A lysine in a loop between two strands, the residue that carries the lipoyl cofactor in this protein family, marked the binding site on the glycine cleavage system H protein from an unclassified Acidobacteriota bacterium. The binder was a 64-residue miniprotein that presented two helices to this site. All structures and binding effects described here were computed, not measured.

Target sequence: MSNPSDLKYTQTHEWIRVEGTKGTVGITDFAQHELGDIVFVEAPAPGTSLSAGSPMGSVESVKAVSEVNAPLSGAVAEVNPELADHPELLNQDPYGKGWILKMTLSDPGALGGLMDAAAYEKYVAEVTH

Starting binder: SPDEREEARLEREIEELEQEFMREYAEAEEAGDEEREDELIEDTRRRKRALRERLEEVRRRLAQ

Predicted complex (target, then binder):
């Protein structure tokens, strides 16, 4: 699955779609593939403050647990209600129905510090070598 | 403090639950026991959610 060009990416394999001062966050196709079958997703409650690069939640598969880091600073606006009962959406549709949370960004300009799809693809190729 | 000890205890319980799940799931998968796989997922999901809720409450008190 290709990495959508309208997203920005982190070194810890989160994506964010930014629309004005709002962002939708999830994990990349690479991350879900490396994790395997996802069985639990933990996300912070609406209203929680997020700091860029800091853990905001976690994803557990049948073989591993990984923290999910906030791509940018801000506050949680919404958590995907489907993930409590359907964590496999992260495997099946990581860039669509598998979104984890939506947030209001406190500094949208920080988006420039994240990787675009081409940079992320190069980064993934380097770390899997 | 009592809340700091409770936070640490809950964090340990969550980690132990995660490791327990992965071990038991691997055994069930190797045995081809799909019913057990499903039971482990549902039981662990319920237990982990309860522990996470308690941990969030403790952390809110500590951040107060």
């Amino acid at each position: 699955m290709s990495n959508p060009s309208d997203l920005k990416y982190t070194q810890t394999h989160e994506w964010i779609r930014v629309e004005g001062t709002k962002g939708t966050v999830g994990i990349t196709d690479f991350a879900q593939h490396e994790l395997g079958d996802i069985v639990f997703v933990e996300a912070p409650a609406p209203g929680t403050s997020l700091s860029a690069g800091s853990p905001m939640g976690s994803v557990e598969s049948v073989k591993a647990v990984s923290e999910v880091n906030a791509p940018l600073s801000g506050a949680v606006a919404e958590v995907n209600p489907e993930l409590a009962d359907h964590p496999e959406l992260l495997n099946q549709d990581p860039y669509g129905k598998g979104w984890i949370l939506k947030m209001t960004l406190s500094d949208p300009g920080a988006l420039g510090g994240l990787m675009d799809a081409a940079a992320y693809e190069k980064y993934v190729a380097e770390v899997t070598h | 403090s009592p809340d700091e000890r409770e936070e640490a205890r809950l964090e340990r319980e969550i980690e132990e639950l995660e490791q327990e799940f992965m071990r038991e799931y691997a055994e069930a998968e190797e045995a081809g026991d799909e019913e057990r796989e499903d039971e482990l997922i549902e039981d662990t999901r319920r237990r982990k959610r309860a522990l996470r809720e308690r941990l969030e409450e403790v952390r809110r008190r500590l951040a107060q």

The binder's first helix lay along target residues E60 to V65, including the lysine, K63, and reached V39 and F40. Its second helix ran across the target's V39, F40, E42, E60 and P87. Each round mutated the best design so far, called the template, and was judged against it.

## Round 1: positions 18 and 22

E18->R/M22->L was predicted to impair binding. In the first helix, R18 removed a negative charge beside target E60 but formed no salt bridge. M22 had rested on target V62, K63 and A64, which L22 only grazed. The weaker packing may have contributed, but the mutations were not separated, and the starting design remained the template.

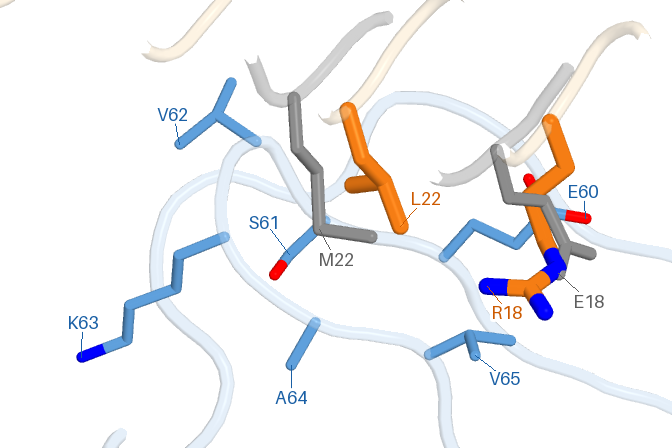
E18->R/M22->L beside target E60 to V65, with old side chains in gray, new ones in orange and target residues in blue. These views use one predicted model apiece and draw its polar contacts as dashes; the text follows the consensus of the predictions, so the two can differ.

## Round 2: position 52

R52->V was predicted to be beneficial and became the template. Like the arginine, this second-helix valine lay against target E42. Elsewhere, binder F21 reached target V62 and binder R49 hydrogen-bonded to the target's A84 backbone, although binder E56 approached the like-charged E42. The shorter side chain perhaps let the helices settle more closely.

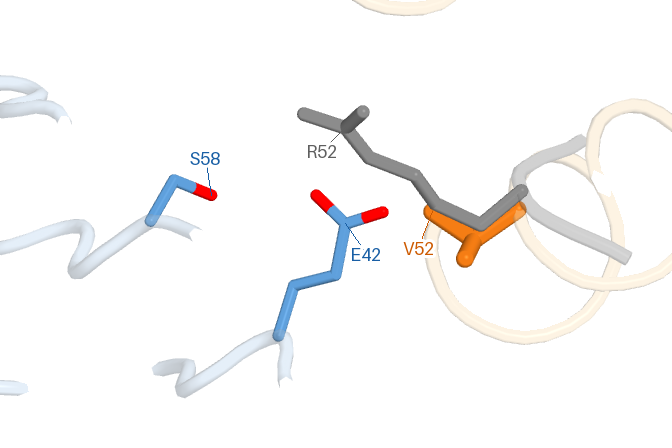
R52->V with target E42 and S58.

## Round 3: positions 25 and 44

A deleterious effect was predicted for Y25->H/T44->Y, and the pair was dropped. H25 kept the contact with target V62. Y44 reached target V39 and hydrogen-bonded to target E60, where threonine had made no lasting contact. However, binder E18 lost its packing against E60 and V65, so the ring may have fitted poorly beside that glutamate.

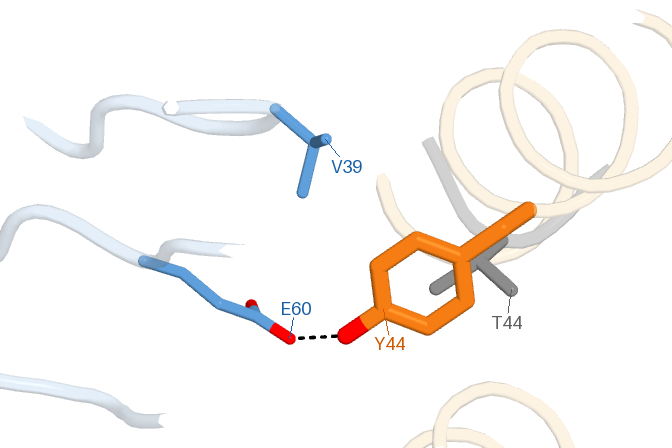
T44->Y with target V39 and E60.

## Round 4: positions 18, 22, 29 and 52

E18->R/M22->H/E29->V/V52->Q was predicted to impair binding severely and was discarded. The variant could not be placed reliably on the target. It replaced nonpolar side chains that had touched target K63, A64 and E42 with polar ones, but no single mutation could be blamed.

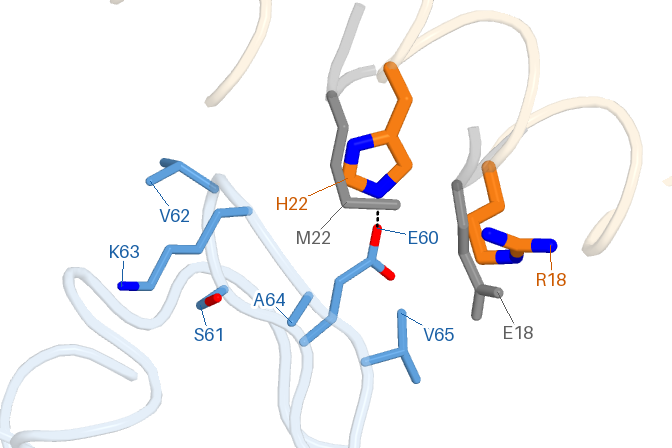
E18->R and M22->H beside target E60 to V65.

## Round 5: positions 21, 25, 45 and 56

F21->M/Y25->W/R45->D/E56->N was predicted to be strongly deleterious, leaving the template unchanged. No dependable binding mode emerged. Binder R45 had donated a hydrogen bond to the target's V39 backbone, which aspartate cannot do, and the rings covering target V62 were altered too. Either change could have mattered.

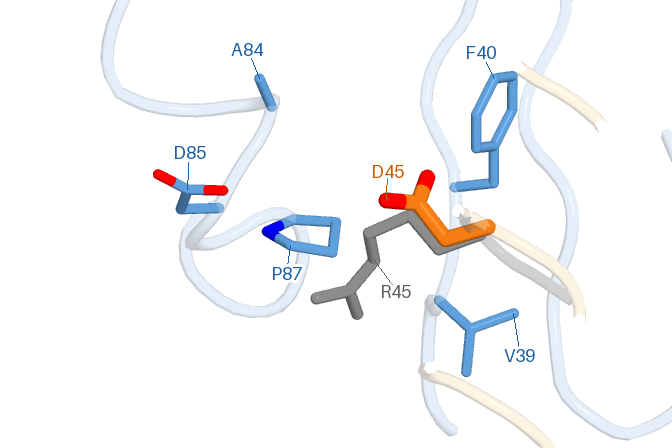
R45->D laid onto the template's pose, with target V39, F40, A84, D85 and P87.

## Round 6: positions 21, 41, 48 and 49

For F21->Y/I41->L/K48->Y/R49->K, a large loss of binding was predicted, and none of the mutations was kept. The complex was too uncertain to interpret. Tyrosine could not reproduce the salt bridge from binder K48 to target E60, one possible cause alongside changes facing target V39, V62 and A84.

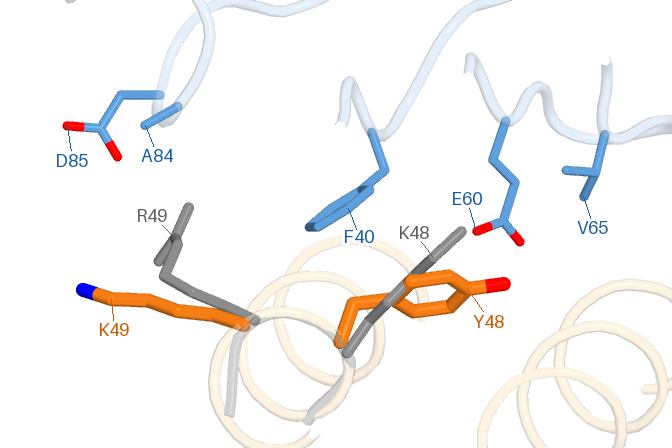
K48->Y and R49->K laid onto the template's pose, with target F40, E60, V65, A84 and D85.

## Round 7: positions 18 and 44

E18->R/T44->Y was predicted to improve binding and became the template. R18 now formed a salt bridge with target E60 and a hydrogen bond to the S61 backbone, while Y44 lay against V39 and hydrogen-bonded to E60. Binder R45 gained hydrogen bonds to the target's A84 and D85 backbone, though binder M22 left K63 and A64.

Each mutation had appeared earlier in an unfavorable combination. Together, they plausibly complemented E60 in both charge and shape.

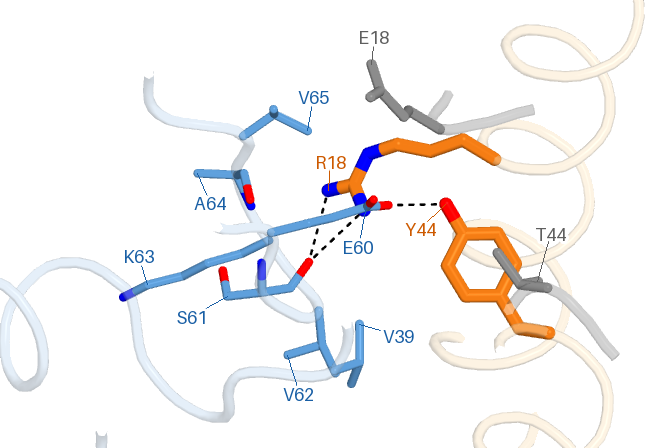
E18->R/T44->Y with target V39 and E60 to V65.

## Round 8: position 42

The binder mutation E42->K was predicted to be neutral and was not adopted. Neither side chain touched the target consistently, which probably explains why a charge reversal mattered so little despite small shifts around binder R45.

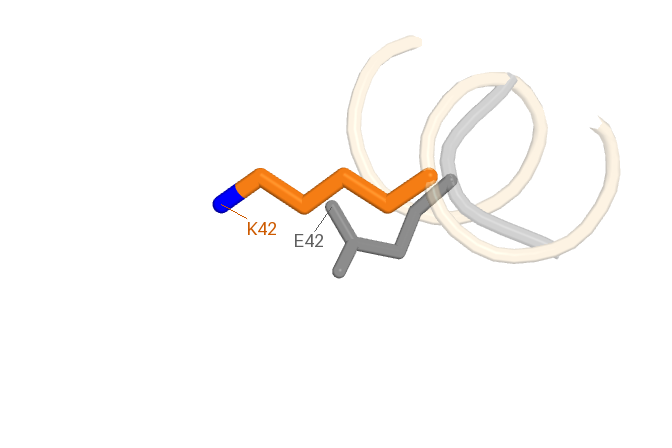
Binder E42->K, with no target residue near enough to be drawn.

## Round 9: position 44

Y44->F was predicted to leave binding essentially unchanged, so tyrosine stayed. Phenylalanine lost the hydrogen bond to target E60 but still lay against V39 and E60. The ring therefore seemed to matter more than its hydroxyl.

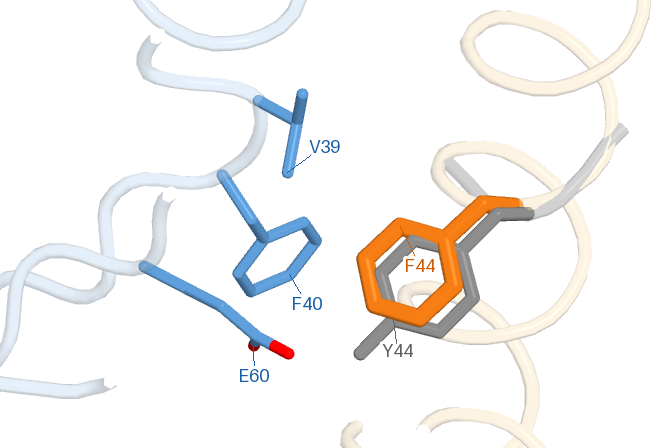
Y44->F with target V39, F40 and E60.

## Round 10: positions 45 and 49

R45->F/R49->Y was predicted to be highly deleterious and was rejected. No credible placement was found. The arginines had bonded to the target backbone at V39, A84 and D85, and R49 had paired with the D85 carboxylate. Aromatic rings presumably could not replace this network.

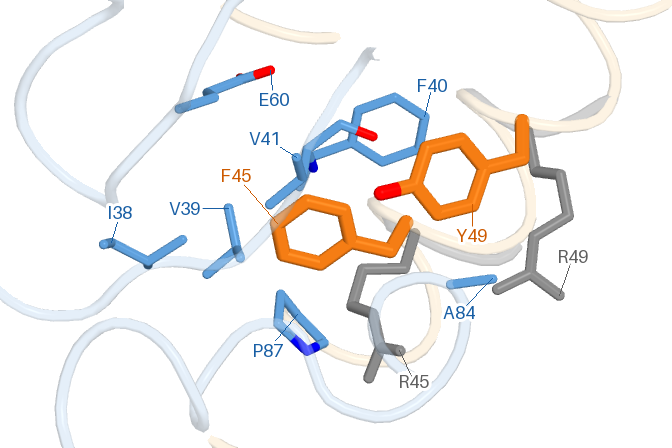
R45->F/R49->Y laid onto the template's pose, with target residues including V39, F40, A84 and P87.

## Round 11: position 45

R45->Y alone was predicted to impair binding sharply, and arginine was retained. Tyrosine touched target F40 and hydrogen-bonded to the A84 backbone, but the backbone bonds to V39 and D85 disappeared, as did binder R49's bond to A84. Arginine's branched tip can donate to several carbonyls at once, a likely advantage here.

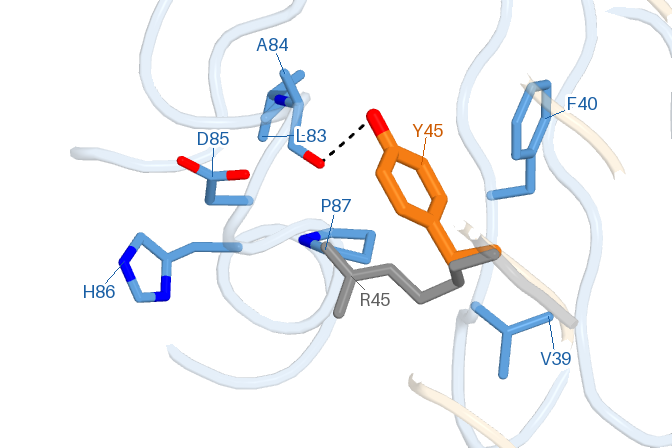
R45->Y with target V39, F40 and L83 to P87.

## Round 12: position 48

A strongly deleterious effect was predicted for K48->E, which was set aside. Glutamate still lay against target F40, but it replaced the salt bridge to target E60 with a like-charge encounter. Binder R45 and R49 also lost their bonds to A84, suggesting that repulsion disturbed the second helix more widely.

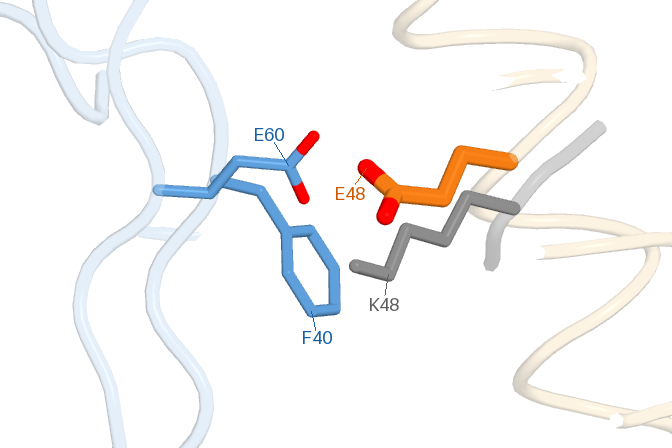
K48->E with target F40 and E60.

## Round 13: position 22

M22->L was predicted to be neutral, and the template stood. Leucine sat more firmly on target V62, which methionine now only brushed, while binder R45 lost some contact with target A84 and D85. In this template, position 22 appeared peripheral.

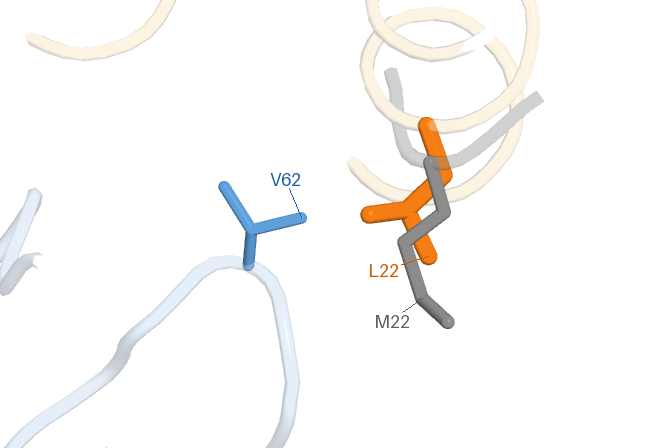
M22->L with target V62.

## Round 14: positions 22, 25, 41 and 42

M22->V/Y25->H/I41->V/E42->K was predicted to be beneficial, and all four mutations were carried forward. The new side chains did much as the old ones had: V22 skimmed target V62, H25 rested on it, V41 met target V39, and K42 made no lasting contact.

Binder R18 gained a hydrogen bond to the V62 backbone and binder F21 regained V39, while binder R45 gained packing on F40 and lost its V39 backbone bond. Smaller side chains may have allowed a closer fit, but none could be credited individually.

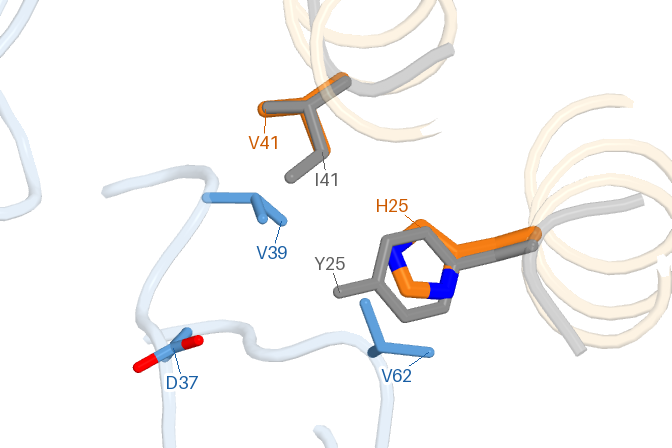
Y25->H and I41->V with target D37, V39 and V62.

## Round 15: positions 16 and 25

No appreciable change in binding was predicted for E16->R/H25->A, which was not kept. Position 16 stayed clear of the target, and even alanine at 25 touched target V62, suggesting that this contact needed no ring.

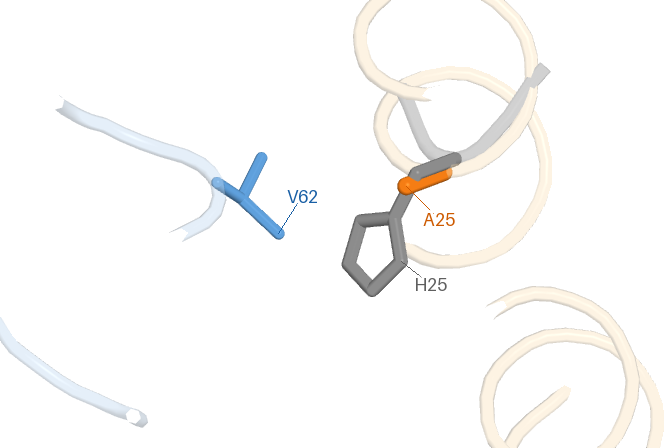
H25->A with target V62.

## Round 16: position 45

R45->K was predicted to impair binding, so arginine remained. Lysine preserved the charge, the packing on target V39 and P87, and the D85 backbone bond, but lost the A84 bond and the F40 contact. Charge alone apparently could not substitute for arginine's broad, flat tip.

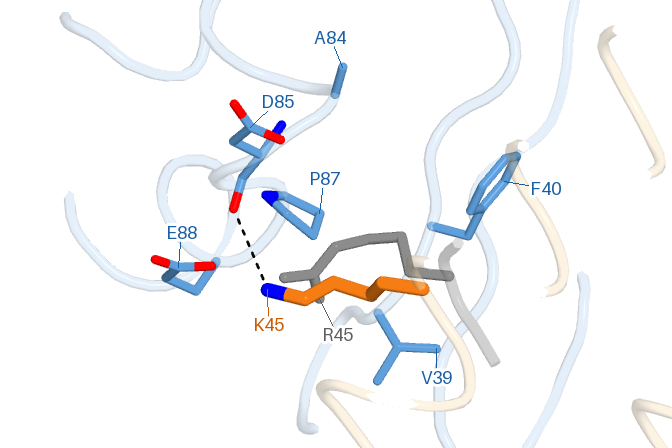
R45->K with target V39, F40, A84, D85, P87 and E88.

## Round 17: position 25

The reversion H25->Y was predicted to be neutral, and histidine stayed. Either ring lay against target V62, so histidine by itself was unlikely to account for the gain in round 14.

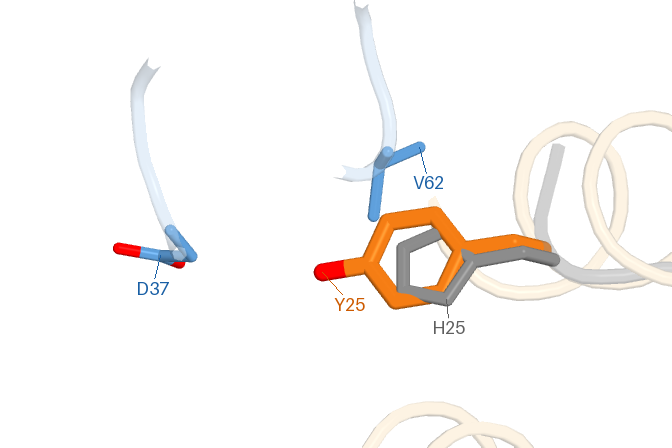
H25->Y with target D37 and V62.

## Round 18: position 18

R18->W was predicted to be severely deleterious and was rejected. Tryptophan lay on target K63, A64 and V65, giving up the E60 salt bridge and the backbone bonds to S61 and V62. Binder Y44 and R45 lost contacts as well. Added bulk evidently did not make up for arginine's polar interactions.

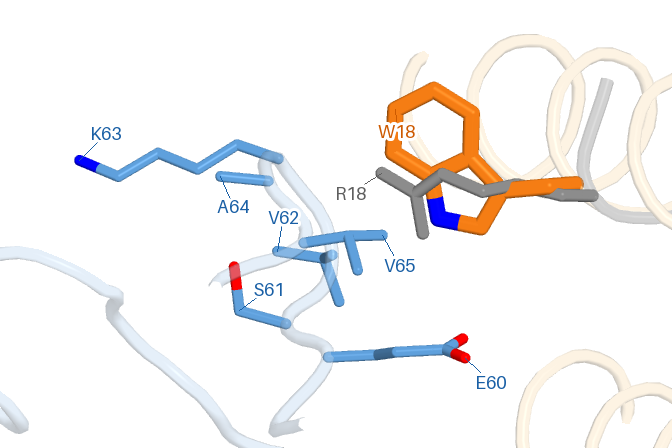
R18->W beside target E60 to V65.

## What the target favors

The best design came from round 14 and carried E18->R/M22->V/Y25->H/I41->V/E42->K/T44->Y/R52->V. It was predicted to bind far better than the starting design, with a confidently modelled interface.

Final binder: SPDEREEARLEREIEELRQEFVREHAEAEEAGDEEREDELVKDYRRRKRALVERLEEVRRRLAQ

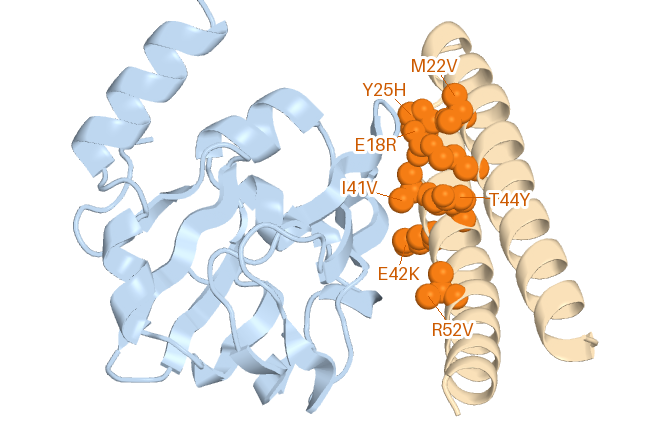
The final complex, with the target in pale blue, the binder in pale orange and side chains that differ from the start as orange spheres.

The predictions favored positive charge around target E60, supplied by binder R18 and K48, with R18 also bonding to the S61 and V62 backbone. At the target's A84 and D85, they favored arginine at binder position 45, where even lysine fell short. Binder R49 added a salt bridge to D85, though it was never mutated alone.

Between these polar anchors, the favored design covered target V39 and V62 with F21, V41 and a ring at 44, either tyrosine or phenylalanine. Valine was preferred to arginine at 52, while binder positions 16, 22, 25 and 42 appeared tolerant. The predictions argued most strongly against an acidic residue at 48 and against aromatic replacements for the arginines at 18 and 45.